A lone arginine stands on a loop at one end of a long, mostly hydrophobic site on this target, a YbaB/EbfC family nucleoid-associated protein from Nocardia. The design set against it is a 92-residue minibinder with two helices. The structures here are computer models, so read every effect on binding as a prediction, not a measurement.

Target sequence: MKTMGVSRVAISNPDELNDLVNKTFDQIKAFEDRAHSALLHASTQSFTGTSRDKQVTATVSGDGRMVLGVRLERGFGDLSRPAWALADDIDIACAGIVEAIRDARRQAVSNSIQQLAREFPEAFELLKDLEQ

Starting binder: DAVEIIKLIAKILYVQISILKVKKLFKATKGLIRDYERALRDADDDDDDDPEDKKELKKDLKWMKKSEKFFKKMIKDLKKEQKKLIKELKKL

Backbone model:
């Protein structure tokens, strides 16, 4: 029962130091386990992103690894047009698919980061300062 | 890749927590060493001190200095690892 808000471990002998060492490494392991569990939970969700022109939507798994679905809006890929117009349509569709997947993955990453920040708020605030 | 980014951030957080915790151990060890060094100086100044007590203080001090060196190296290694991980994150 040492002073709160002050750092803070008062120990008086080597046996107390050894006990503190063991407790500290147990706490470090517990944090590792909590972080793993939080990320595992996040991976059970899915996230949907859209292209900037909103013609493509994509859904990815919560960890962002699996593309679960892609949807193109109606009227895309009209095959009655000349082949040179179709080539442009294909390029636009490919760009939109990439944009939608990236947007969905960005949301998945944001969710995982938010869950880690909830578990470890003090450490995460320090990490923000370092990433600047 | 989103998976790579998330795993890297989680590892950076784990390393940050480890640094914070080991720094507390290092500080506590340094404080205890200073207390024992003071006690040993007081024993040297008093010629009628029990030599067995002095021997025990020196034994404990040796162990604590070894621990201090270990924690200092661990903090250095953790900070180096964190810089490496942050550099990797910036590539993604």
């Amino acid at each position: 029962m040492k002073t709160m808000g002050v750092s803070r471990v008062a120990i008086s002998n080597p046996d107390e130091l050894n006990d503190l060492v063991n407790k500290t490494f147990d706490q470090i392991k517990a944090f590792e386990d909590r972080a793993h569990s939080a990320l595992l939970h996040a991976s059970t969700q899915s996230f949907t992103g859209t292209s900037r022109d909103k013609q493509v939507t994509a859904t990815v798994s919560g960890d962002g690894r699996m593309v679960l679905g892609v949807r193109l809006e109606r009227g895309f890929g009209d095959l009655s047009r000349p082949a040179w117009a179709l080539a442009d349509d294909i390029d636009i569709a490919c760009a939109g698919i990439v944009e939608a997947i990236r947007d969905a993955r960005r949301q998945a990453v944001s969710n995982s980061i938010q869950q880690l920040a909830r578990e470890f708020p003090e450490a995460f605030e320090l990490l923000k300062d370092l990433e600047q | 890749d989103a998976v790579e980014i998330i795993k890297l951030i989680a590892k950076i957080l784990y390393v940050q927590i480890s640094i914070l915790k080991v720094k507390k151990l290092f500080k506590a060890t340094k404080g205890l060493i200073r207390d024992y060094e003071r006690a040993l100086r007081d024993a040297d100044d008093d010629d009628d001190d029990d030599p067995e007590d002095k021997k025990e203080l020196k034994k404990d001090l040796k162990w604590m200095k070894k621990s201090e060196k270990f924690f200092k190296k661990m903090i250095k290694d953790l900070k180096k690892e964190q810089k490496k991980l942050i550099k990797e994150l910036k590539k993604l």

Each new design adds mutations to the template, meaning the best binder so far, and is compared with it.

Problem: Binder Lys21 lies against target Thr24, Gln27 and Ile28 and hydrogen bonds to Gln27, while binder Asp60 touches target Pro14. What happens with Lys21 to Val and Asp60 to His?

Solution: Predicted affinity is far lower, and the binder has no reliable placement. Valine may be too short to replace the lysine's contacts, but either mutation could be responsible.

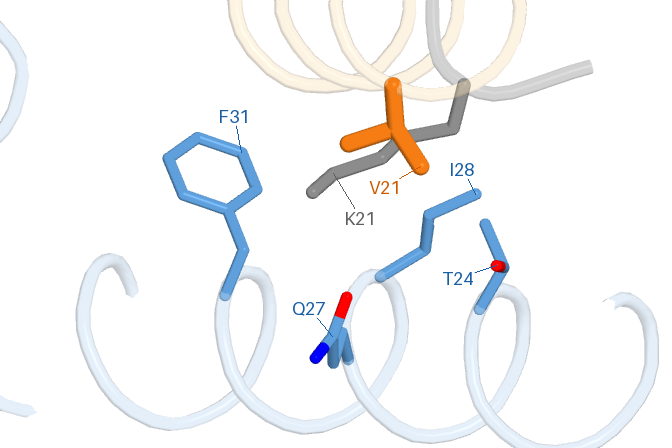
Lys21 to Val near target Thr24, Gln27, Ile28 and Phe31, with the old side chain gray, the new one orange and the target's residues blue. Throughout, dashed lines are the polar contacts of just the one model drawn; the discussion ignores those that don't recur across predictions.

Problem: Binder Leu13 nestles among target Leu116, Ala123, Phe124 and Leu127, and binder Tyr36 meets target Pro14. How do Leu13 to Tyr and Tyr36 to Phe fare?

Solution: The design scores far below the template, with no trustworthy model of the complex. A rigid ring may crowd the space around position 13, though the lost hydroxyl at 36 could also matter.

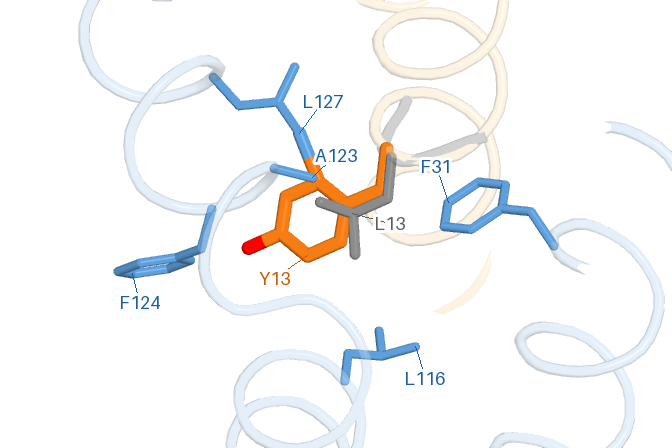
Leu13 to Tyr among target Leu116, Ala123, Phe124 and Leu127.

Problem: Binder Leu25 rests on target Leu20, Val21 and Thr24, while binder Met64 only grazes target Pro14 and Leu17. What comes of Leu25 to Tyr with Met64 to Phe?

Solution: Predicted binding is greatly reduced, and the docking becomes uncertain. Both mutations add aromatic bulk, which is plausibly harder to accommodate at the already well-packed position 25.

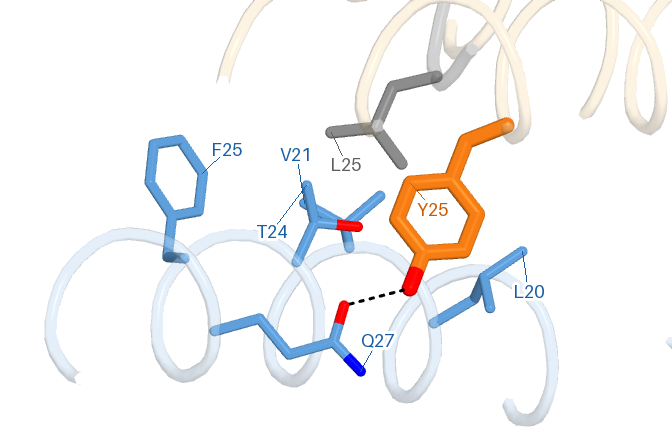
Leu25 to Tyr beside target Leu20, Val21 and Thr24.

Problem: Binder Ala2 brushes target Arg105 and Val109, and binder Leu13 sits in its hydrophobic cluster. What about Ala2 to Leu and Leu13 to Met?

Solution: Predicted binding is essentially unchanged. Leu2 makes fuller contact with the same target pair, and Met13 trades target Phe124 for Phe120. Other contacts along the first helix come and go, so gains and losses may cancel.

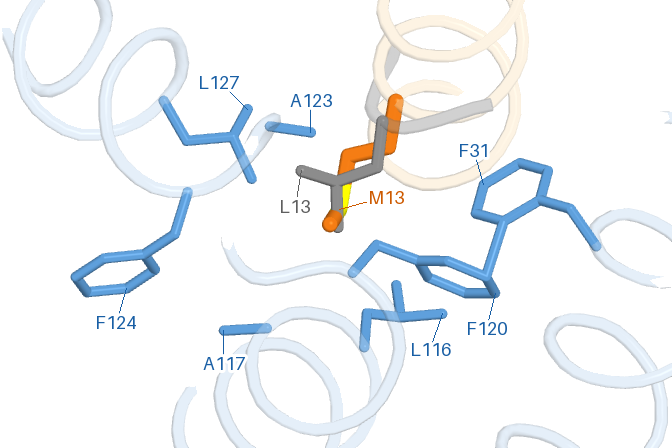
Leu13 to Met among target Leu116, Phe120, Ala123, Phe124 and Leu127.

Problem: Binder Gln82, on the second helix, just reaches target Leu130. What does Gln82 to Ile do?

Solution: The design scores level with the template. Isoleucine is equally distant from target Leu130, and a greasier side chain presumably gains little without closer contact.

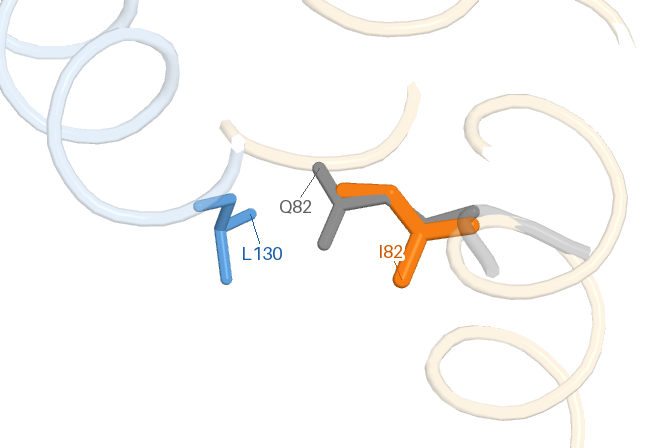
Gln82 to Ile near target Leu130.

Problem: Binder Trp63 covers target Pro14, Leu17 and Asn18. What is the effect of Trp63 to Tyr?

Solution: The predicted effect is neutral. Tyrosine keeps target Pro14 and hydrogen bonds to Asn18 but lets go of Leu17. The new polar contact may roughly offset the smaller ring.

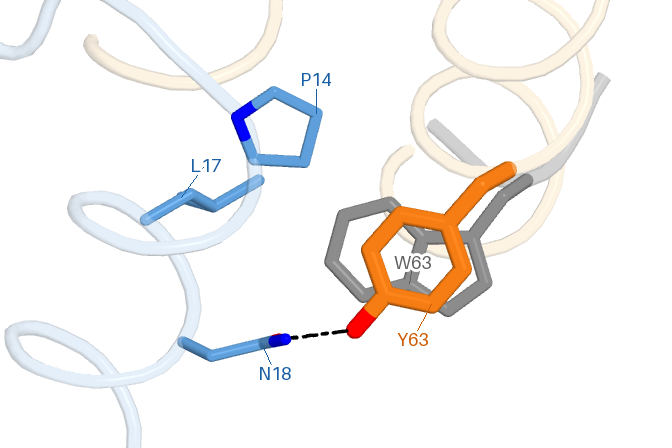
Trp63 to Tyr beside target Pro14, Leu17 and Asn18.

Problem: Binder Val3 touches Asp63 and Arg65 on a target loop, and binder Ile86 leans on target Leu130. How does the design respond to Val3 to Trp and Ile86 to Leu?

Solution: The pair is expected to enhance affinity, and both mutations enter the template. Trp3 keeps the loop contacts and extends to target Leu39 and Ser43, while Leu86 stays on Leu130. The broad indole ring is the likelier contributor, although neither mutation is tested alone.

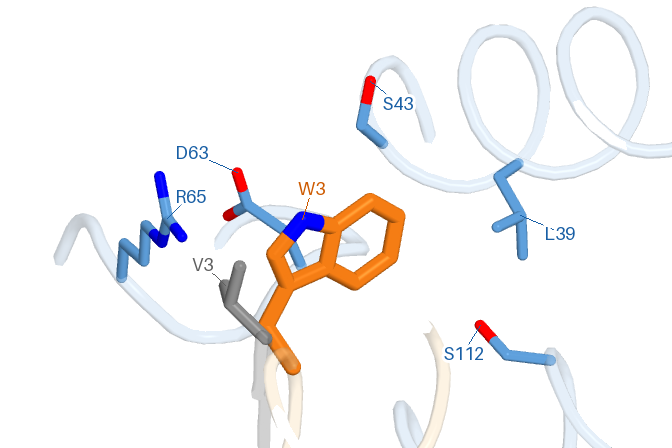
Val3 to Trp near target Leu39, Ser43, Asp63 and Arg65.

Problem: Binder Leu13 now contacts target Ala123, Phe124 and Leu127, and binder Gln82 skims target Leu130. What follows from Leu13 to Asp and Gln82 to Arg?

Solution: Predicted affinity holds about steady. Asp13 touches target Phe120 and Ala123 and hydrogen bonds to the backbone of Glu122 and Ala123, while Arg82 reaches target Leu126. A carboxylate can accept hydrogen bonds from the amides at the start of a helix, which may repay the lost hydrophobic contact.

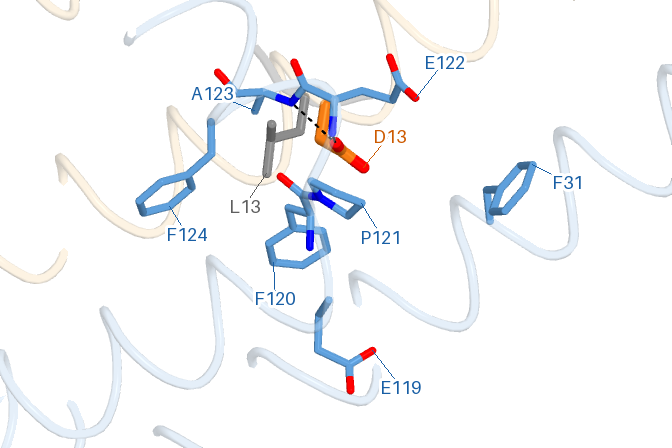
Leu13 to Asp near target Phe120, Glu122, Ala123 and Phe124.

Problem: Binder Ile6 sits against target Val109 and Ser112, and binder Tyr14 spans target Ile28, Phe31 and Glu32. Where do Ile6 to Val and Tyr14 to Leu lead?

Solution: The design scores above the template and replaces it. Val6 keeps both partners, while Leu14 retains only target Glu32. Smaller side chains might let the helix settle more comfortably, but the contacts alone do not explain the gain.

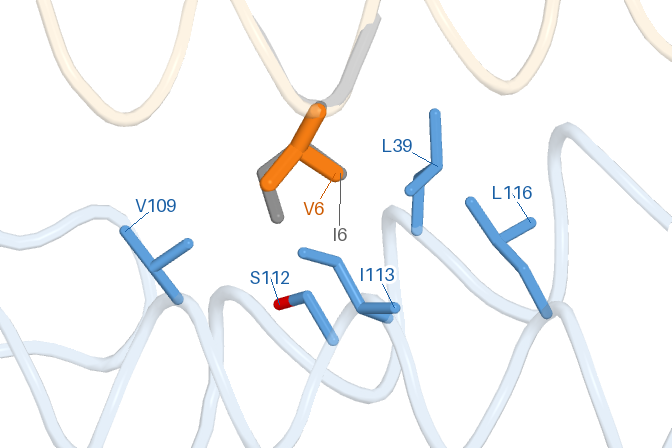
Ile6 to Val near target Val109 and Ser112.

Problem: Binder Lys21 runs along target Thr24, Gln27, Ile28 and Phe31, hydrogen bonding to Gln27, and binder Met64 is at the fringe of target Pro14 and Leu17. What do Lys21 to Leu and Met64 to Phe bring?

Solution: Predicted affinity is lower. Leu21 keeps only target Ile28 and Phe31, giving up the hydrogen bond. Phe64 settles against target Asn13, Pro14 and Leu17, while binder Thr29 and Leu32 lose contacts in that area. Either loss could contribute.

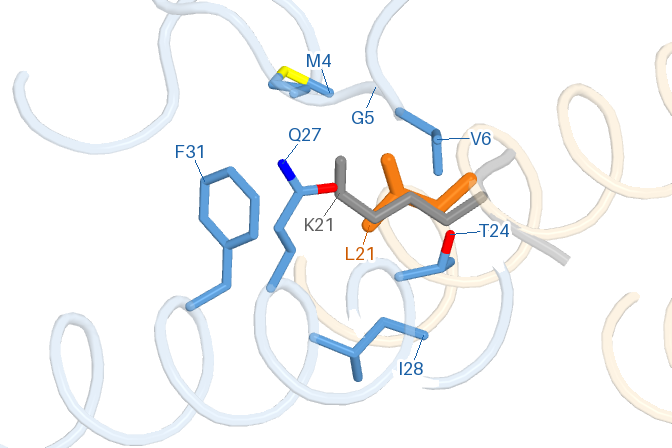
Lys21 to Leu near target Thr24, Gln27, Ile28 and Phe31.

Problem: Binder Ser18 lightly touches target Ile28, and binder Thr29 lies on target Leu17. What is predicted for Ser18 to Val with Thr29 to Leu?

Solution: These mutations are expected to reduce affinity. Val18 presses closer to target Ile28 and Leu29 stays on Leu17, while binder Lys21 loses its packing against target Gln27. The extra bulk may nudge the helix out of place, though the contacts offer little explanation.

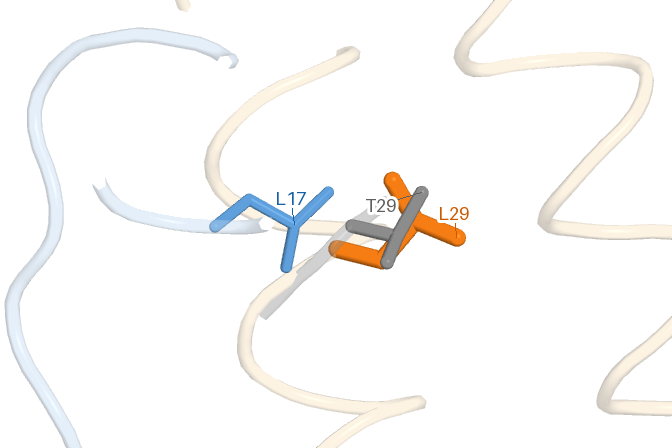
Thr29 to Leu beside target Leu17.

Problem: Binder Leu25 still faces target Leu20, Val21 and Thr24, whereas binder Arg38 has no lasting contact with the target. How do Leu25 to Phe and Arg38 to Trp turn out?

Solution: The predicted effect is strongly negative, and no dependable binding mode emerges. Tyrosine and phenylalanine at 25 now share this result with different partner mutations, suggesting that the spot has no room for a ring.

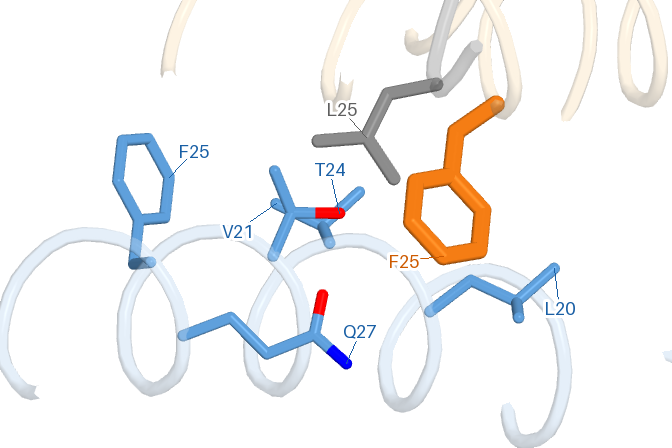
Leu25 to Phe beside target Leu20, Val21 and Thr24.

Problem: Binder Arg38 stays clear of the target, and binder Leu86 now only grazes target Leu127 and Glu131. What happens with Arg38 to Tyr and Leu86 to Phe?

Solution: Predicted binding stays about the same. Tyr38 remains out of contact, while Phe86 lies against target Leu127 and Leu130. This end of the interface seems to accept a ring without rewarding it.

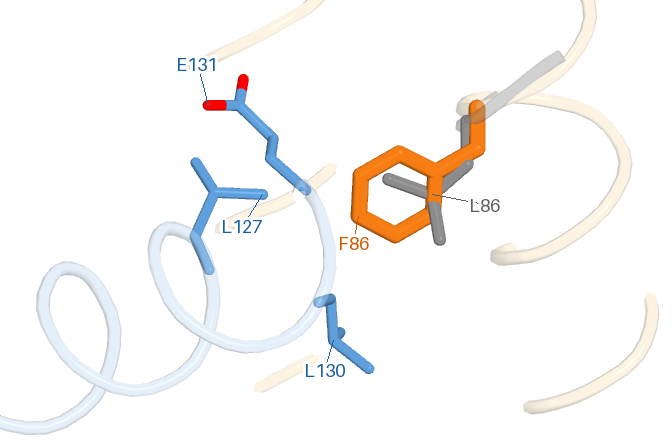
Leu86 to Phe near target Leu127, Leu130 and Glu131.

Problem: Binder Ala2 makes only a glancing contact with target Val109. What does Ala2 to Gly change?

Solution: Predicted binding is improved, and Gly2 joins the template. This single mutation earns the credit, yet its contact with target Val109 is just as faint. Extra flexibility at the helix tip might help, but the contacts give no reason.

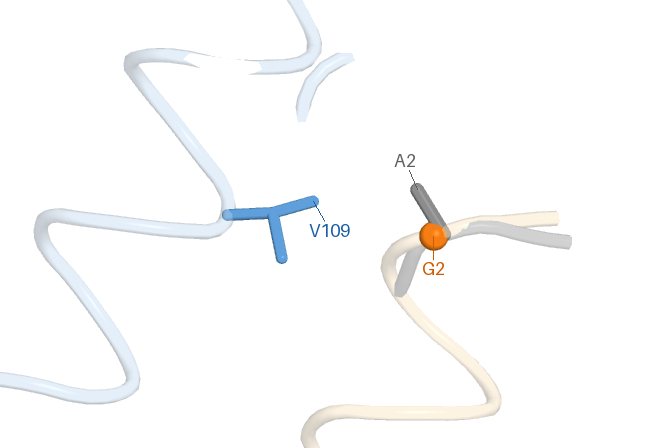
Ala2 to Gly near target Val109.

Problem: Binder Gln16 touches target Leu126, and binder Lys21 contacts target Gln27, Ile28 and Phe31, with its hydrogen bond to Gln27. How do Gln16 to Ile and Lys21 to Leu perform together?

Solution: Predicted affinity is higher, and both mutations are kept. Ile16 reaches target Ala123, Leu126, Leu127 and Leu130, a nonpolar patch well suited to a branched hydrocarbon. Leu21 again holds only target Ile28 and Phe31. Since Leu21 also appears in a design that scores below its template, Ile16 is the more probable source of the gain.

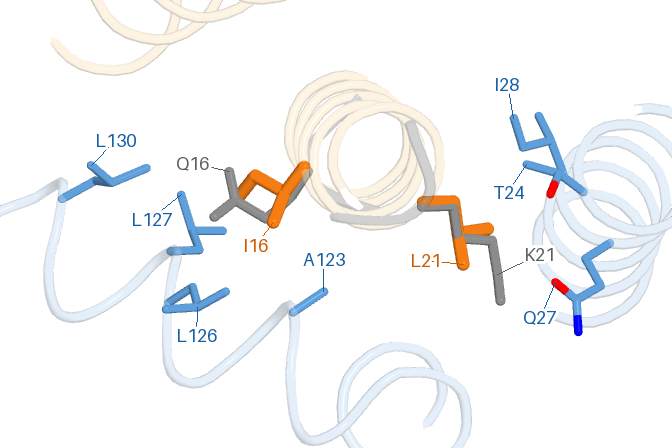
Gln16 to Ile and Lys21 to Leu, with target Gln27, Ile28, Ala123, Leu126, Leu127 and Leu130.

Problem: Binder Trp63 rests on target Pro14 and Leu17, which binder Met64 scarcely reaches. What results from Trp63 to Phe and Met64 to Phe?

Solution: The design scores on a par with the template. Phe63 keeps both partners and Phe64 contacts target Asn13, Pro14 and Leu17, but binder Thr29 loses Leu17. The rings may simply redistribute contact over the same patch. Phe64 is tolerated here, so it is unlikely to explain the earlier setbacks by itself.

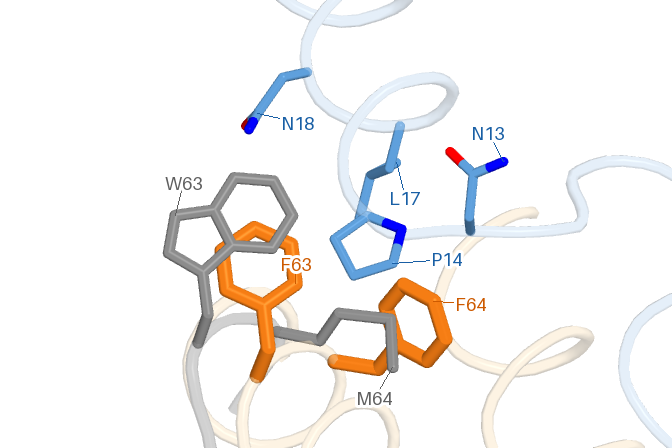
Trp63 to Phe and Met64 to Phe near target Asn13, Pro14, Leu17 and Asn18.

Problem: Binder Ile5 has no consistent partner on the target. What is the outcome of Ile5 to Ala?

Solution: Predicted affinity is about unchanged. Alanine is likewise out of contact, and only minor shifts occur elsewhere, as one would expect for a helix-friendly substitution outside the interface.

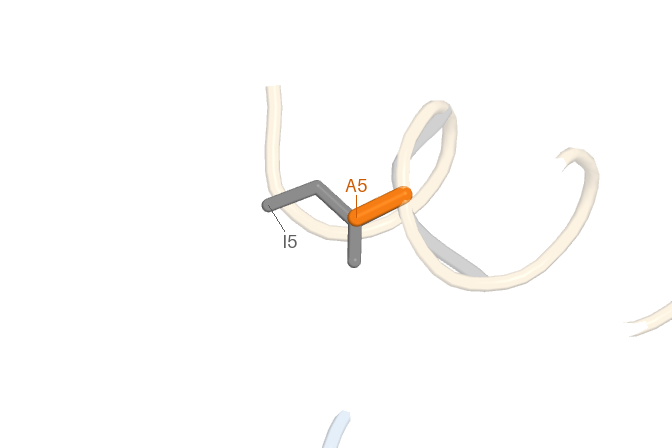
Ile5 to Ala, with no target residue close enough to be drawn.

The best design is the template carrying Ala2 to Gly, Val3 to Trp, Ile6 to Val, Tyr14 to Leu, Gln16 to Ile, Lys21 to Leu and Ile86 to Leu. It scores far above the starting binder, and its interface is modeled with confidence.

Its sequence: DGWEIVKLIAKILLVIISILLVKKLFKATKGLIRDYERALRDADDDDDDDPEDKKELKKDLKWMKKSEKFFKKMIKDLKKEQKKLLKELKKL

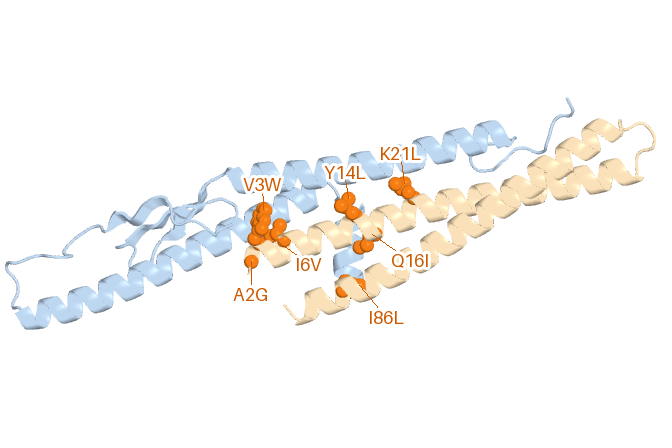
The whole final complex, with the target pale blue, the binder pale orange and the side chains that differ from the start as orange spheres.

For this target, the predictions favor a long stripe of mostly aliphatic side chains on the binder's first helix, with a ring near each end. At one end, binder Trp3 covers target Leu39, Ser43 and Asp63 next to a tiny Gly2, and binder Glu4 forms a salt bridge with target Arg65. Binder Val6 meets target Val109 and Ser112. In the middle, binder Leu13 and Ile16 engage the target helix running from Ala123 to Leu130, while binder Leu14, Ile17 and Leu21 gather around target Phe31. Binder Leu25 fits against target Leu20, Val21 and Thr24. At the far end, binder Tyr36 and an aromatic residue at 63 on the second helix cover target Pro14, with Trp, Tyr and Phe all accepted at 63.

The predictions argue most clearly against rings at binder position 25. Designs with Tyr13, Val21, or Val18 together with Leu29 also fare poorly, though each carries a second mutation that clouds the cause. Added bulk at binder positions 64, 82 and 86 brings no predicted gain, so the favored approach is a side chain sized to each hydrophobic patch.